# Mutating a minibinder against a bacterial ABM domain

The target is an ABM domain-containing protein from bacteria.

Target sequence: MFVHMSIHSPRDAFRDHLRDSMHRFGGALENVDGFIDGGVFEDEKTGQLIGMCRWRSRQDMEENIHVAAEAVQHDDFDRWEYNPPTSFLLEEK

Starting binder sequence: SLSKLLEELLSGSGFYTLLRRLRGKSEEEKIEVIKEMAEEMLKAHEEMKREGYSTAERENFVFIASFIMNHPAFKKLPEELRERLREAYEEVAS

The two are predicted to dock like this:
Amino acid sequence: MFVHMSIHSPRDAFRDHLRDSMHRFGGALENVDGFIDGGVFEDEKTGQLIGMCRWRSRQDMEENIHVAAEAVQHDDFDRWEYNPPTSFLLEEK
Amino acid sequence: SLSKLLEELLSGSGFYTLLRRLRGKSEEEKIEVIKEMAEEMLKAHEEMKREGYSTAERENFVFIASFIMNHPAFKKLPEELRERLREAYEEVAS
Repeated sequence: MFVHMSIHSPRDAFRDHLRDSMHRFGGALENVDGFIDGGVFEDEKTGQLIGMCRWRSRQDMEENIHVAAEAVQHDDFDRWEYNPPTSFLLEEK
Repeated sequence: SLSKLLEELLSGSGFYTLLRRLRGKSEEEKIEVIKEMAEEMLKAHEEMKREGYSTAERENFVFIASFIMNHPAFKKLPEELRERLREAYEEVAS
């Protein structure tokens, strides 16, 4: 199992925009081969939004993540967030 | 500079740098952006070979290169450029 995790720091005025974007990201993958599931979470301490997309393998993620990128292609993350979002590439051990 | 570009693309935020550069582009413009990104990754690969790189930089390079290679616009790039990036990906991923 392989996970693409993202950490987002929404500006207050754009929290709903960002949450919607993150749901569209995971939602675009719903029928993609090798995609297991996705979720959007809020860290109660920091208010950061955490996206998690689970994949059967790293290769499945690499081959198909562009489908999710298309779903958010018009989103202005620079305007919506305090800091650039970060990706974590997580392999189950 | 090349060093700054390397830091942005091979950071944990490199994927979102790619998304920002593709934002609002037409299909024709995306081909040019993907071509530029492929060329930048080849320059980054040359710097990595000369100077070394961290485990994180290796993993981010592999991720960013794979995104470029799997993007629909990639097949529109010159064959030589496509082969060079694929070779760079395989060398770093090995």

The structures and binding effects described here may be plausible, but all are predictions and none has been measured.

## 1. F15→W + G24→S + V62→A

This mutant comes out far behind the starting design in the prediction, and the model cannot place it reliably. Binder F15 originally rests against target F25 and I65, a hydrophobic patch where tryptophan may be too bulky. G24 and V62 only graze the target, but their replacements could also contribute.

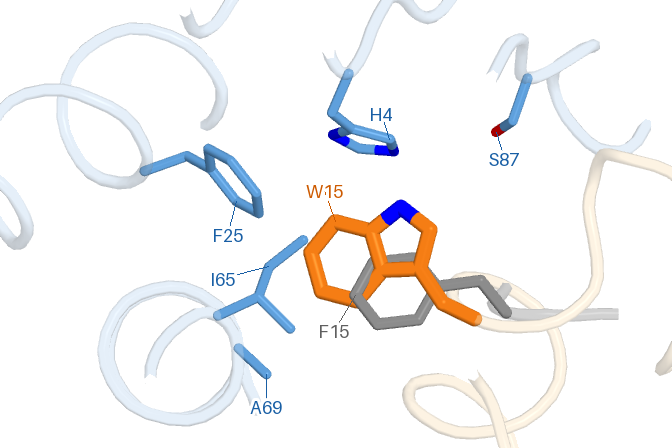
F15→W near target F25 and I65, with the old side chain gray, the new one orange and target residues blue. In every panel, a dashed line is a polar contact in that particular model; the discussion ignores those that don't recur across predictions.

## 2. E59→L + S66→Q + N70→Q

The modelled interaction gets much weaker, with no dependable binding arrangement. Leucine cannot make the salt bridge that binder E59 forms with target R58. The glutamines also lengthen the side chains beside target E62 and E63, where N70 hydrogen-bonds to the E62 backbone. Lost charge pairing and crowding are both possible causes.

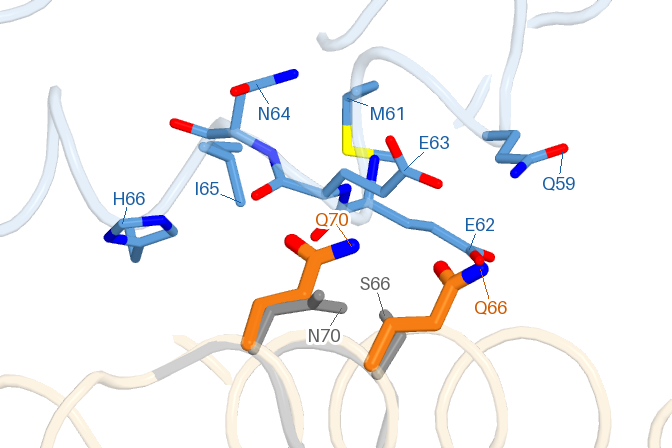
N70→Q and S66→Q near target E62, E63 and H66, overlaid on the earlier design's pose.

## 3. G12→L + F15→W + N70→Y

The combination is computed to be strongly unfavorable, and its position on the target is uncertain. Binder G12 makes a backbone-to-backbone hydrogen bond with target S87, a close approach that may leave no room for leucine. Larger rings also replace F15, by target F25, and N70, by target E63. No single mutation can be blamed.

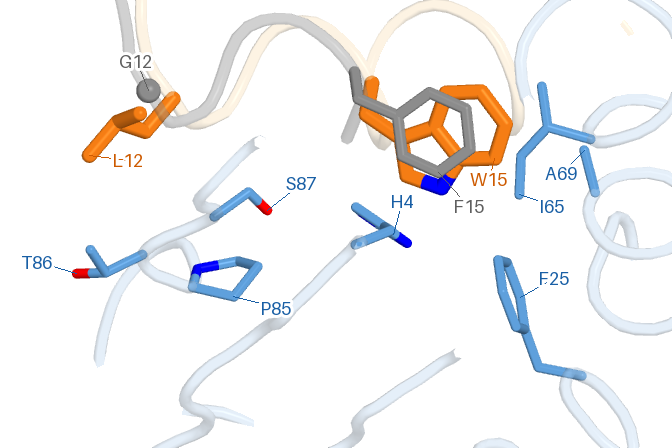
F15→W and G12→L near target F25, I65 and S87.

## 4. Y16→F

Removing this hydroxyl puts the binder behind in the prediction. Like the tyrosine, F16 lies against target S6, H8 and P85, and it also reaches S87. Binder R23 even gains a salt bridge with target D78. The contacts do not explain the loss, though a hydroxyl may suit the polar S6 and H8 better than a bare ring.

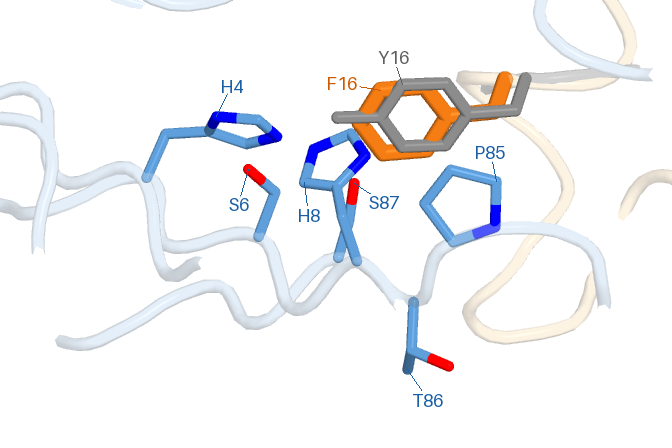
Y16→F beside target S6, H8, P85 and S87.

## 5. N70→D

With this one mutation, the modelled interaction becomes far weaker and no convincing complex emerges. Binder N70 hydrogen-bonds to the backbone of target E62 and touches E63. Aspartate has almost the same shape, but it lacks the amide donor and brings a negative charge to two glutamates, so repulsion is a likely cause. The starting design is still the current lead.

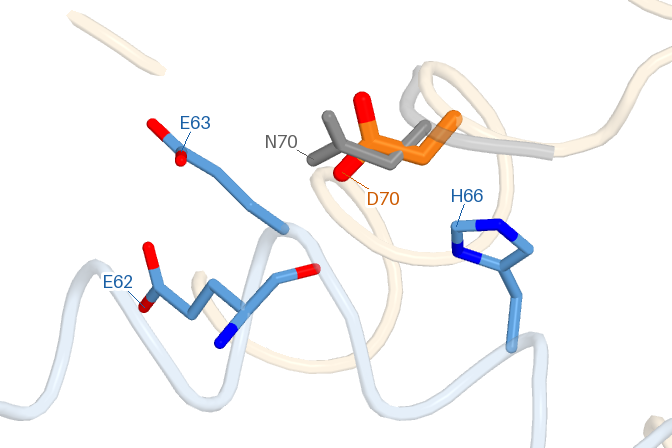
N70→D beside target E62, E63 and H66.

## 6. M37→G + N70→Y + Y89→K

This mutant comes out ahead in the prediction and becomes the current lead, with all three mutations carried forward. Binder Y70 gives up the asparagine's bond to target E62, but lies against E63 and H66 and makes a backbone hydrogen bond with H66. K89 loses the tyrosine's hydrogen bond to target E62 and only brushes it. Position 37 has no lasting target contact with either residue.

Elsewhere, binder Y16 reaches target S87, R20 meets D78 and G24 forms a backbone bond with Q73, while binder P72 leaves H66. A broad ring and a positive charge plausibly suit this acidic helix, but the credit cannot be divided. N70→Y also appears in mutant 3, so its companions matter.

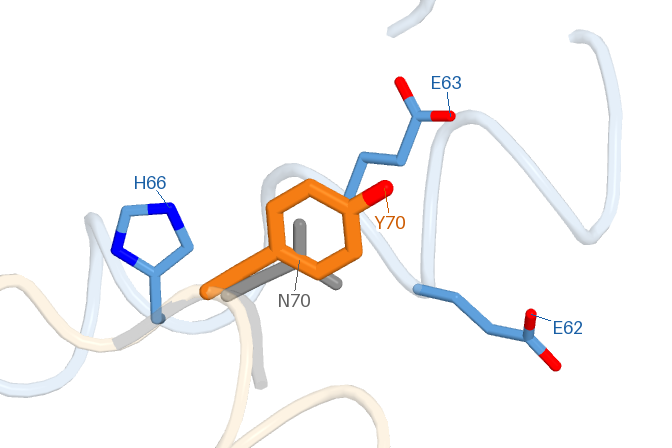
N70→Y beside target E62, E63 and H66.

## 7. S66→A

The prediction is essentially level with the current lead, and the mutation is not kept. Alanine touches target E62 just as serine does, suggesting that the hydroxyl is dispensable. Binder K89 gains a salt bridge with E62, while contacts with target H4, S87 and Q73 are lost.

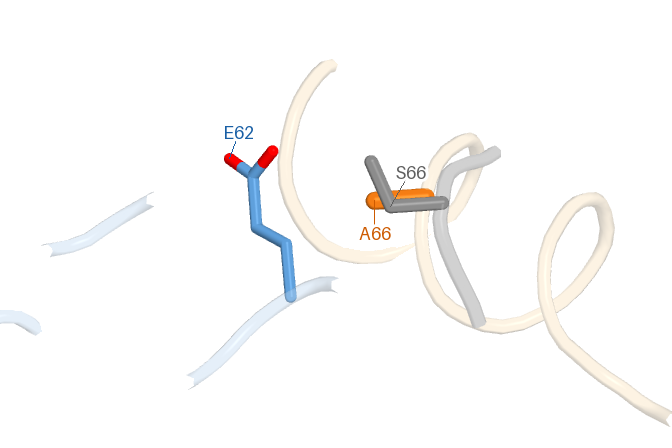
S66→A next to target E62.

## 8. R23→Q + G24→E + E59→R

These mutations are computed to be highly unfavorable. Binder Q23 hydrogen-bonds to the backbone of target V72 and D75, but the arginine's salt bridge with D76 is gone. Binder E24 keeps the backbone bond to target Q73 and adds a hydrogen bond to H74. At binder position 59, attraction to target R58 gives way to two positive charges close together. The new hydrogen bonds probably cannot make up for the disrupted charge pairs.

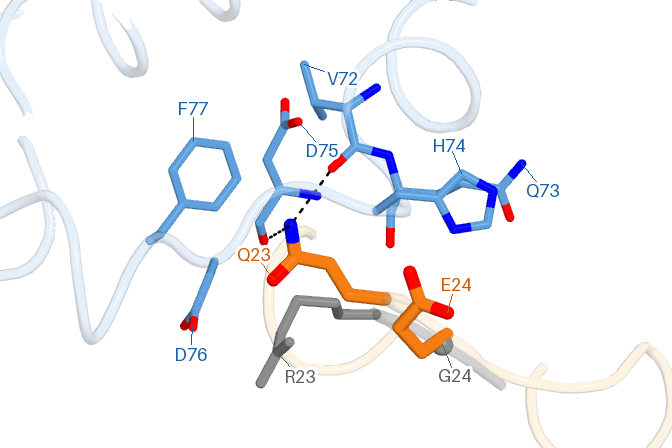
R23→Q and G24→E along target residues V72 to F77.

## 9. S66→K

Lysine here leaves the design far behind in the prediction. It does form a salt bridge with target E62, which serine only touches, but binder F67 loses target A69 and binder R20 loses its bridge with D78. A long side chain may fit poorly here and displace its neighbors, even when its charge is complementary.

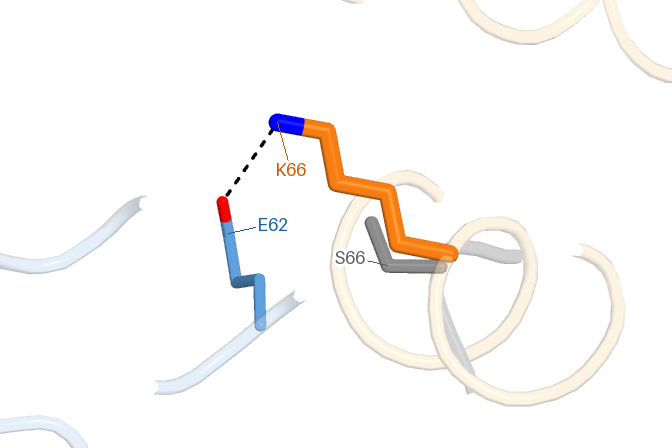
S66→K next to target E62.

## 10. G12→A + L19→K + Y70→F

The modelled interaction weakens sharply, and the binder finds no trustworthy placement. Alanine adds a methyl group where binder G12 approaches target S87. Lysine puts a charge where L19 covers the nonpolar target A69, and F70 removes the hydroxyl from the ring beside target E63 and H66. Each could carry a cost.

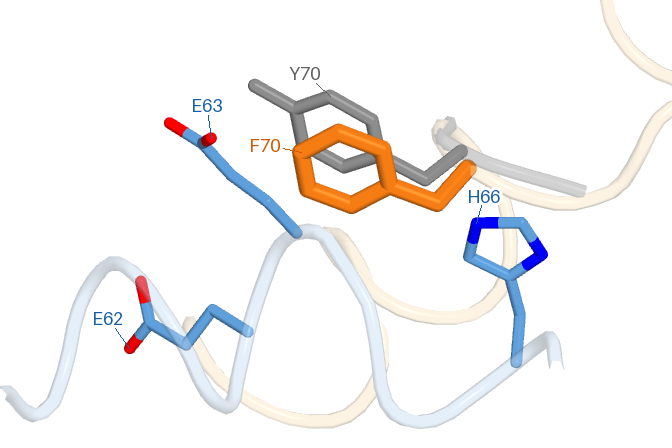
Y70→F near target E62, E63 and H66, overlaid on the earlier design's pose.

## 11. F15→L + Y16→F + Y70→R

The computed effect is large and unfavorable. Binder L15 keeps target F25 but loses H4 and I65. F16 holds on to target H8 and P85 and gains F77, but loses S87 and the hydrogen bond that Y16 makes to S6 in the current lead. R70 still touches target E63 and H66 and bonds to the E63 backbone, without forming a salt bridge. Poorer filling of the hydrophobic patch may add to the cost already seen for Y16→F.

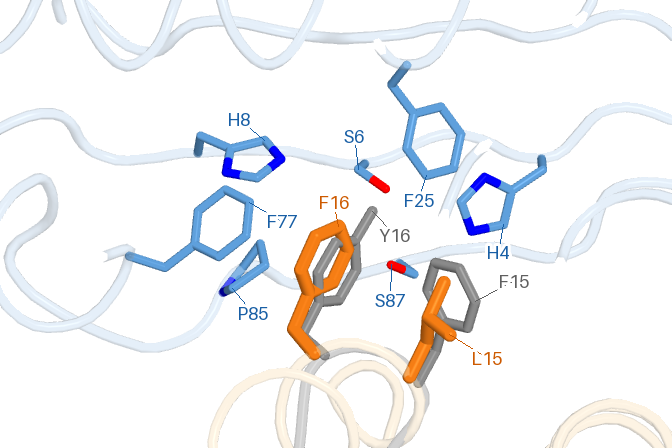
Y16→F and F15→L near target S6, H8, F25 and P85.

## 12. G12→A + R23→P + F63→L

This mutant trails far behind in the prediction, with its docking unresolved. Binder F63 normally nestles among target H4, M61, I65 and L89, a space leucine may underfill. Proline removes the R23 salt bridge with target D76 and constrains the binder's loop, while alanine may again crowd the approach to target S87.

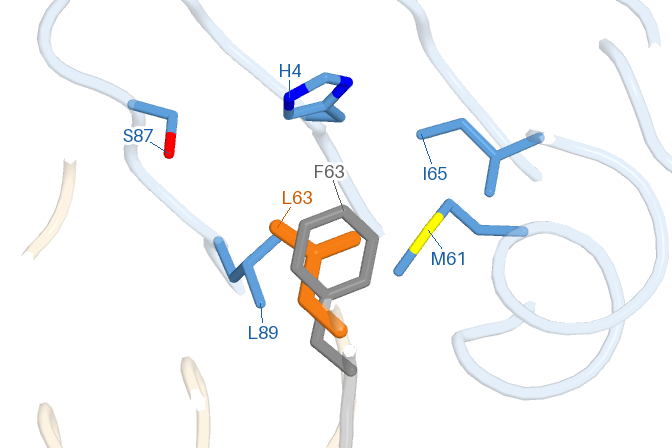
F63→L among target H4, M61, I65 and L89.

## 13. S13→E + R23→K + E59→Q

A much weaker interaction is modelled, again without a reliable complex. Binder S13 donates a hydrogen bond to the backbone of target P85, which a glutamate side chain cannot do. Lysine keeps the charge of R23 but lacks the flat guanidinium group of the residue that meets target H74 and D76. Glutamine removes the charge facing target R58. Modest substitutions may add up when each alters a polar contact.

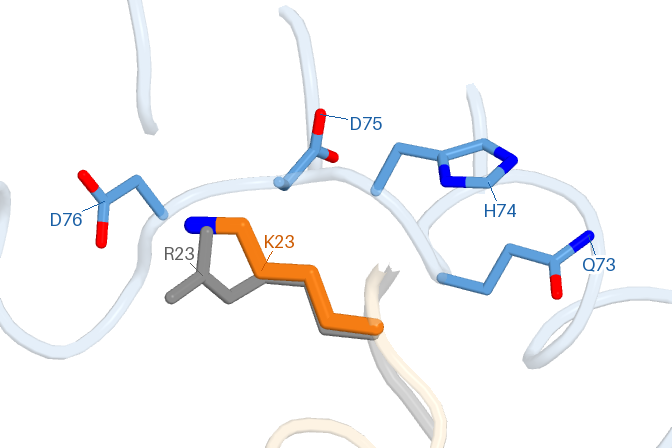
R23→K near target H74 and D76.

## 14. N60→Y + F63→Y + S66→N

The prediction puts this mutant far behind the current lead. Each new binder residue makes a hydrogen bond: Y60 to the backbone of target S87, Y63 to H4 and N66 to E62. Y60 also settles against target L89. However, binder positions 63 and 15 both lose target I65, and Y16 slips off S6. The new bonds seem to come at the expense of hydrophobic fit.

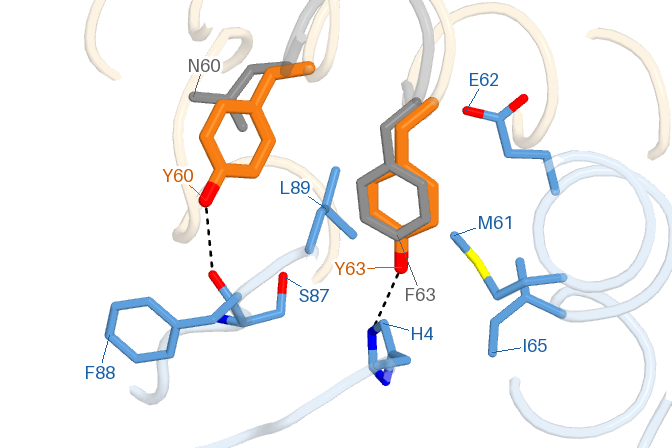
F63→Y and N60→Y near target H4, M61, S87 and L89.

## 15. I34→M

The modelled interaction gets stronger, and M34 is carried forward in the current lead. Neither isoleucine nor methionine makes sustained contact with the target. Binder K89 gains a salt bridge with target E62, and Y16 loses S87. Mutant 7 shows those same shifts without a gain, so they do not explain this one. The flexible methionine may adjust how the binder's own helices fit together.

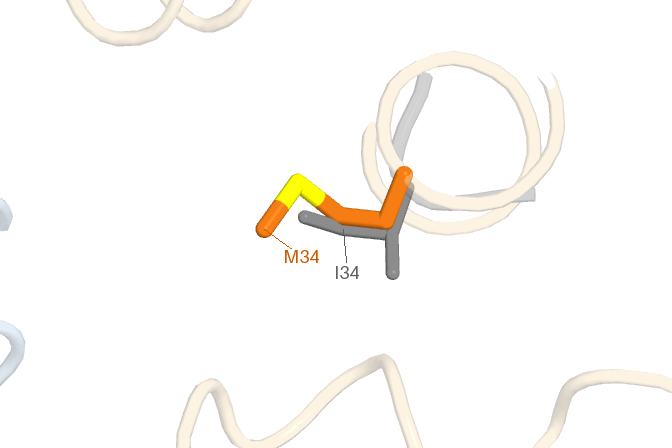
I34→M, with no target residue close enough to be drawn.

## 16. K30→F

This substitution is computed to be unfavorable. Binder K30 hydrogen-bonds to target Q73, whereas phenylalanine has no side-chain donor and scarcely reaches it. Binder P72 regains target H66, but that apparently does not offset the lost polar contact.

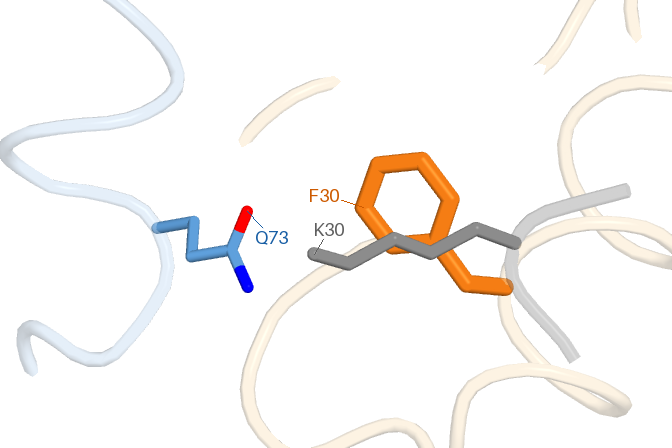
K30→F near target Q73.

## 17. L19→F + L22→A + E59→N

The mutant falls far behind in the prediction, and its binding mode is unclear. Phenylalanine may be too large where binder L19 meets target A69. L22 only skims target Q73, though shortening it could loosen the binder's own structure. Asparagine at binder position 59 forfeits the salt bridge with target R58.

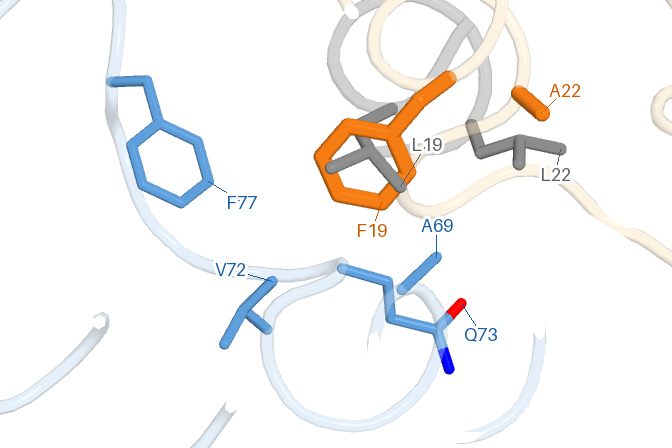
L19→F and L22→A near target A69, V72 and Q73.

## 18. M41→L + E57→Q + S66→A

The combination is computed to be favorable and becomes the current lead. Binder positions 41 and 57 have no persistent target contact before or after, and A66 keeps the contact with target E62. Binder Y70 now hydrogen-bonds to target Q59 and also lies against E62, while binder P72 returns to H66.

S66→A alone makes no clear difference in an earlier lead, so the gain may come from the other two mutations or from the combination. L41 could alter the binder's internal packing, and Q57 removes a negative charge from a binder that faces several acidic residues.

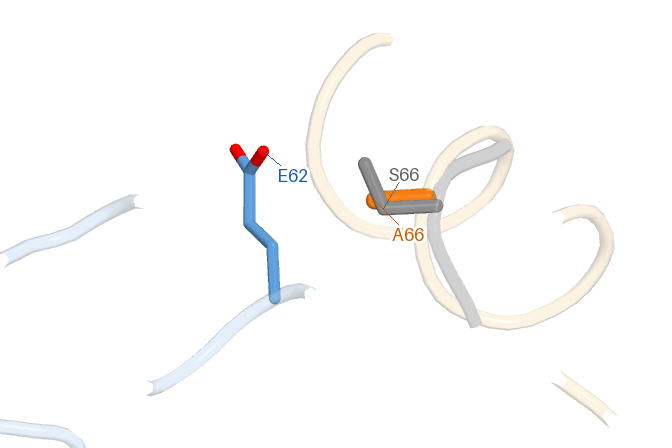
S66→A beside target E62.

## The final design

Mutant 18 is the best design overall and comes out far ahead of the start in the prediction, with a confidently modelled interface. It carries I34→M + M37→G + M41→L + E57→Q + S66→A + N70→Y + Y89→K.

Final binder sequence: SLSKLLEELLSGSGFYTLLRRLRGKSEEEKIEVMKEGAEELLKAHEEMKREGYSTAQRENFVFIAAFIMYHPAFKKLPEELRERLREAKEEVAS

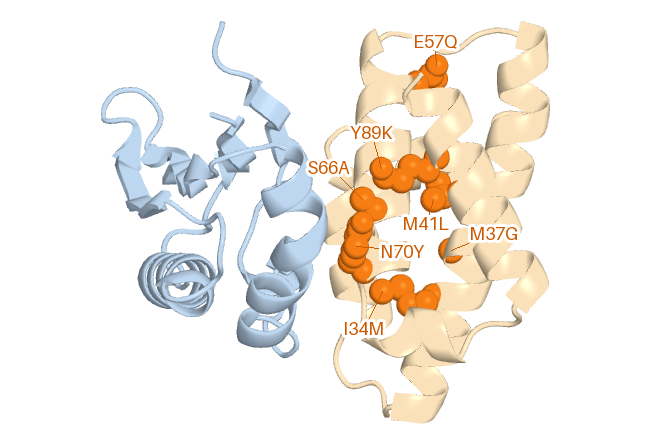
The final complex, with the target pale blue, the binder pale orange and side chains that differ from the start shown as orange spheres.

## What the predictions favor against this target

The predictions favor a closely fitted hydrophobic center: binder F15 on target F25 and I65, F63 among H4, M61, I65 and L89, and L19 and F67 over A69. Beside it, binder Y16 covers target H8 and P85 and does better with its hydroxyl, while G12 and S13 bond to the backbone of target S87 and P85. Every mutant that alters G12, F15, L19 or F63 fares much worse, although always with other mutations present.

Around this center, the favored designs pair binder R20 with target D78, R23 with D76, E59 with R58 and K89 with E62, and keep K30 as a hydrogen-bond donor to Q73. Along the target's E62 to H66 stretch, they have serine or alanine at binder position 66 and tyrosine at 70. Positions away from the interface also matter, as I34→M shows.

The predictions argue against aspartate at binder position 70, a long side chain at 66, phenylalanine at 16 or 30, and new polar bonds gained at the cost of existing hydrophobic contacts.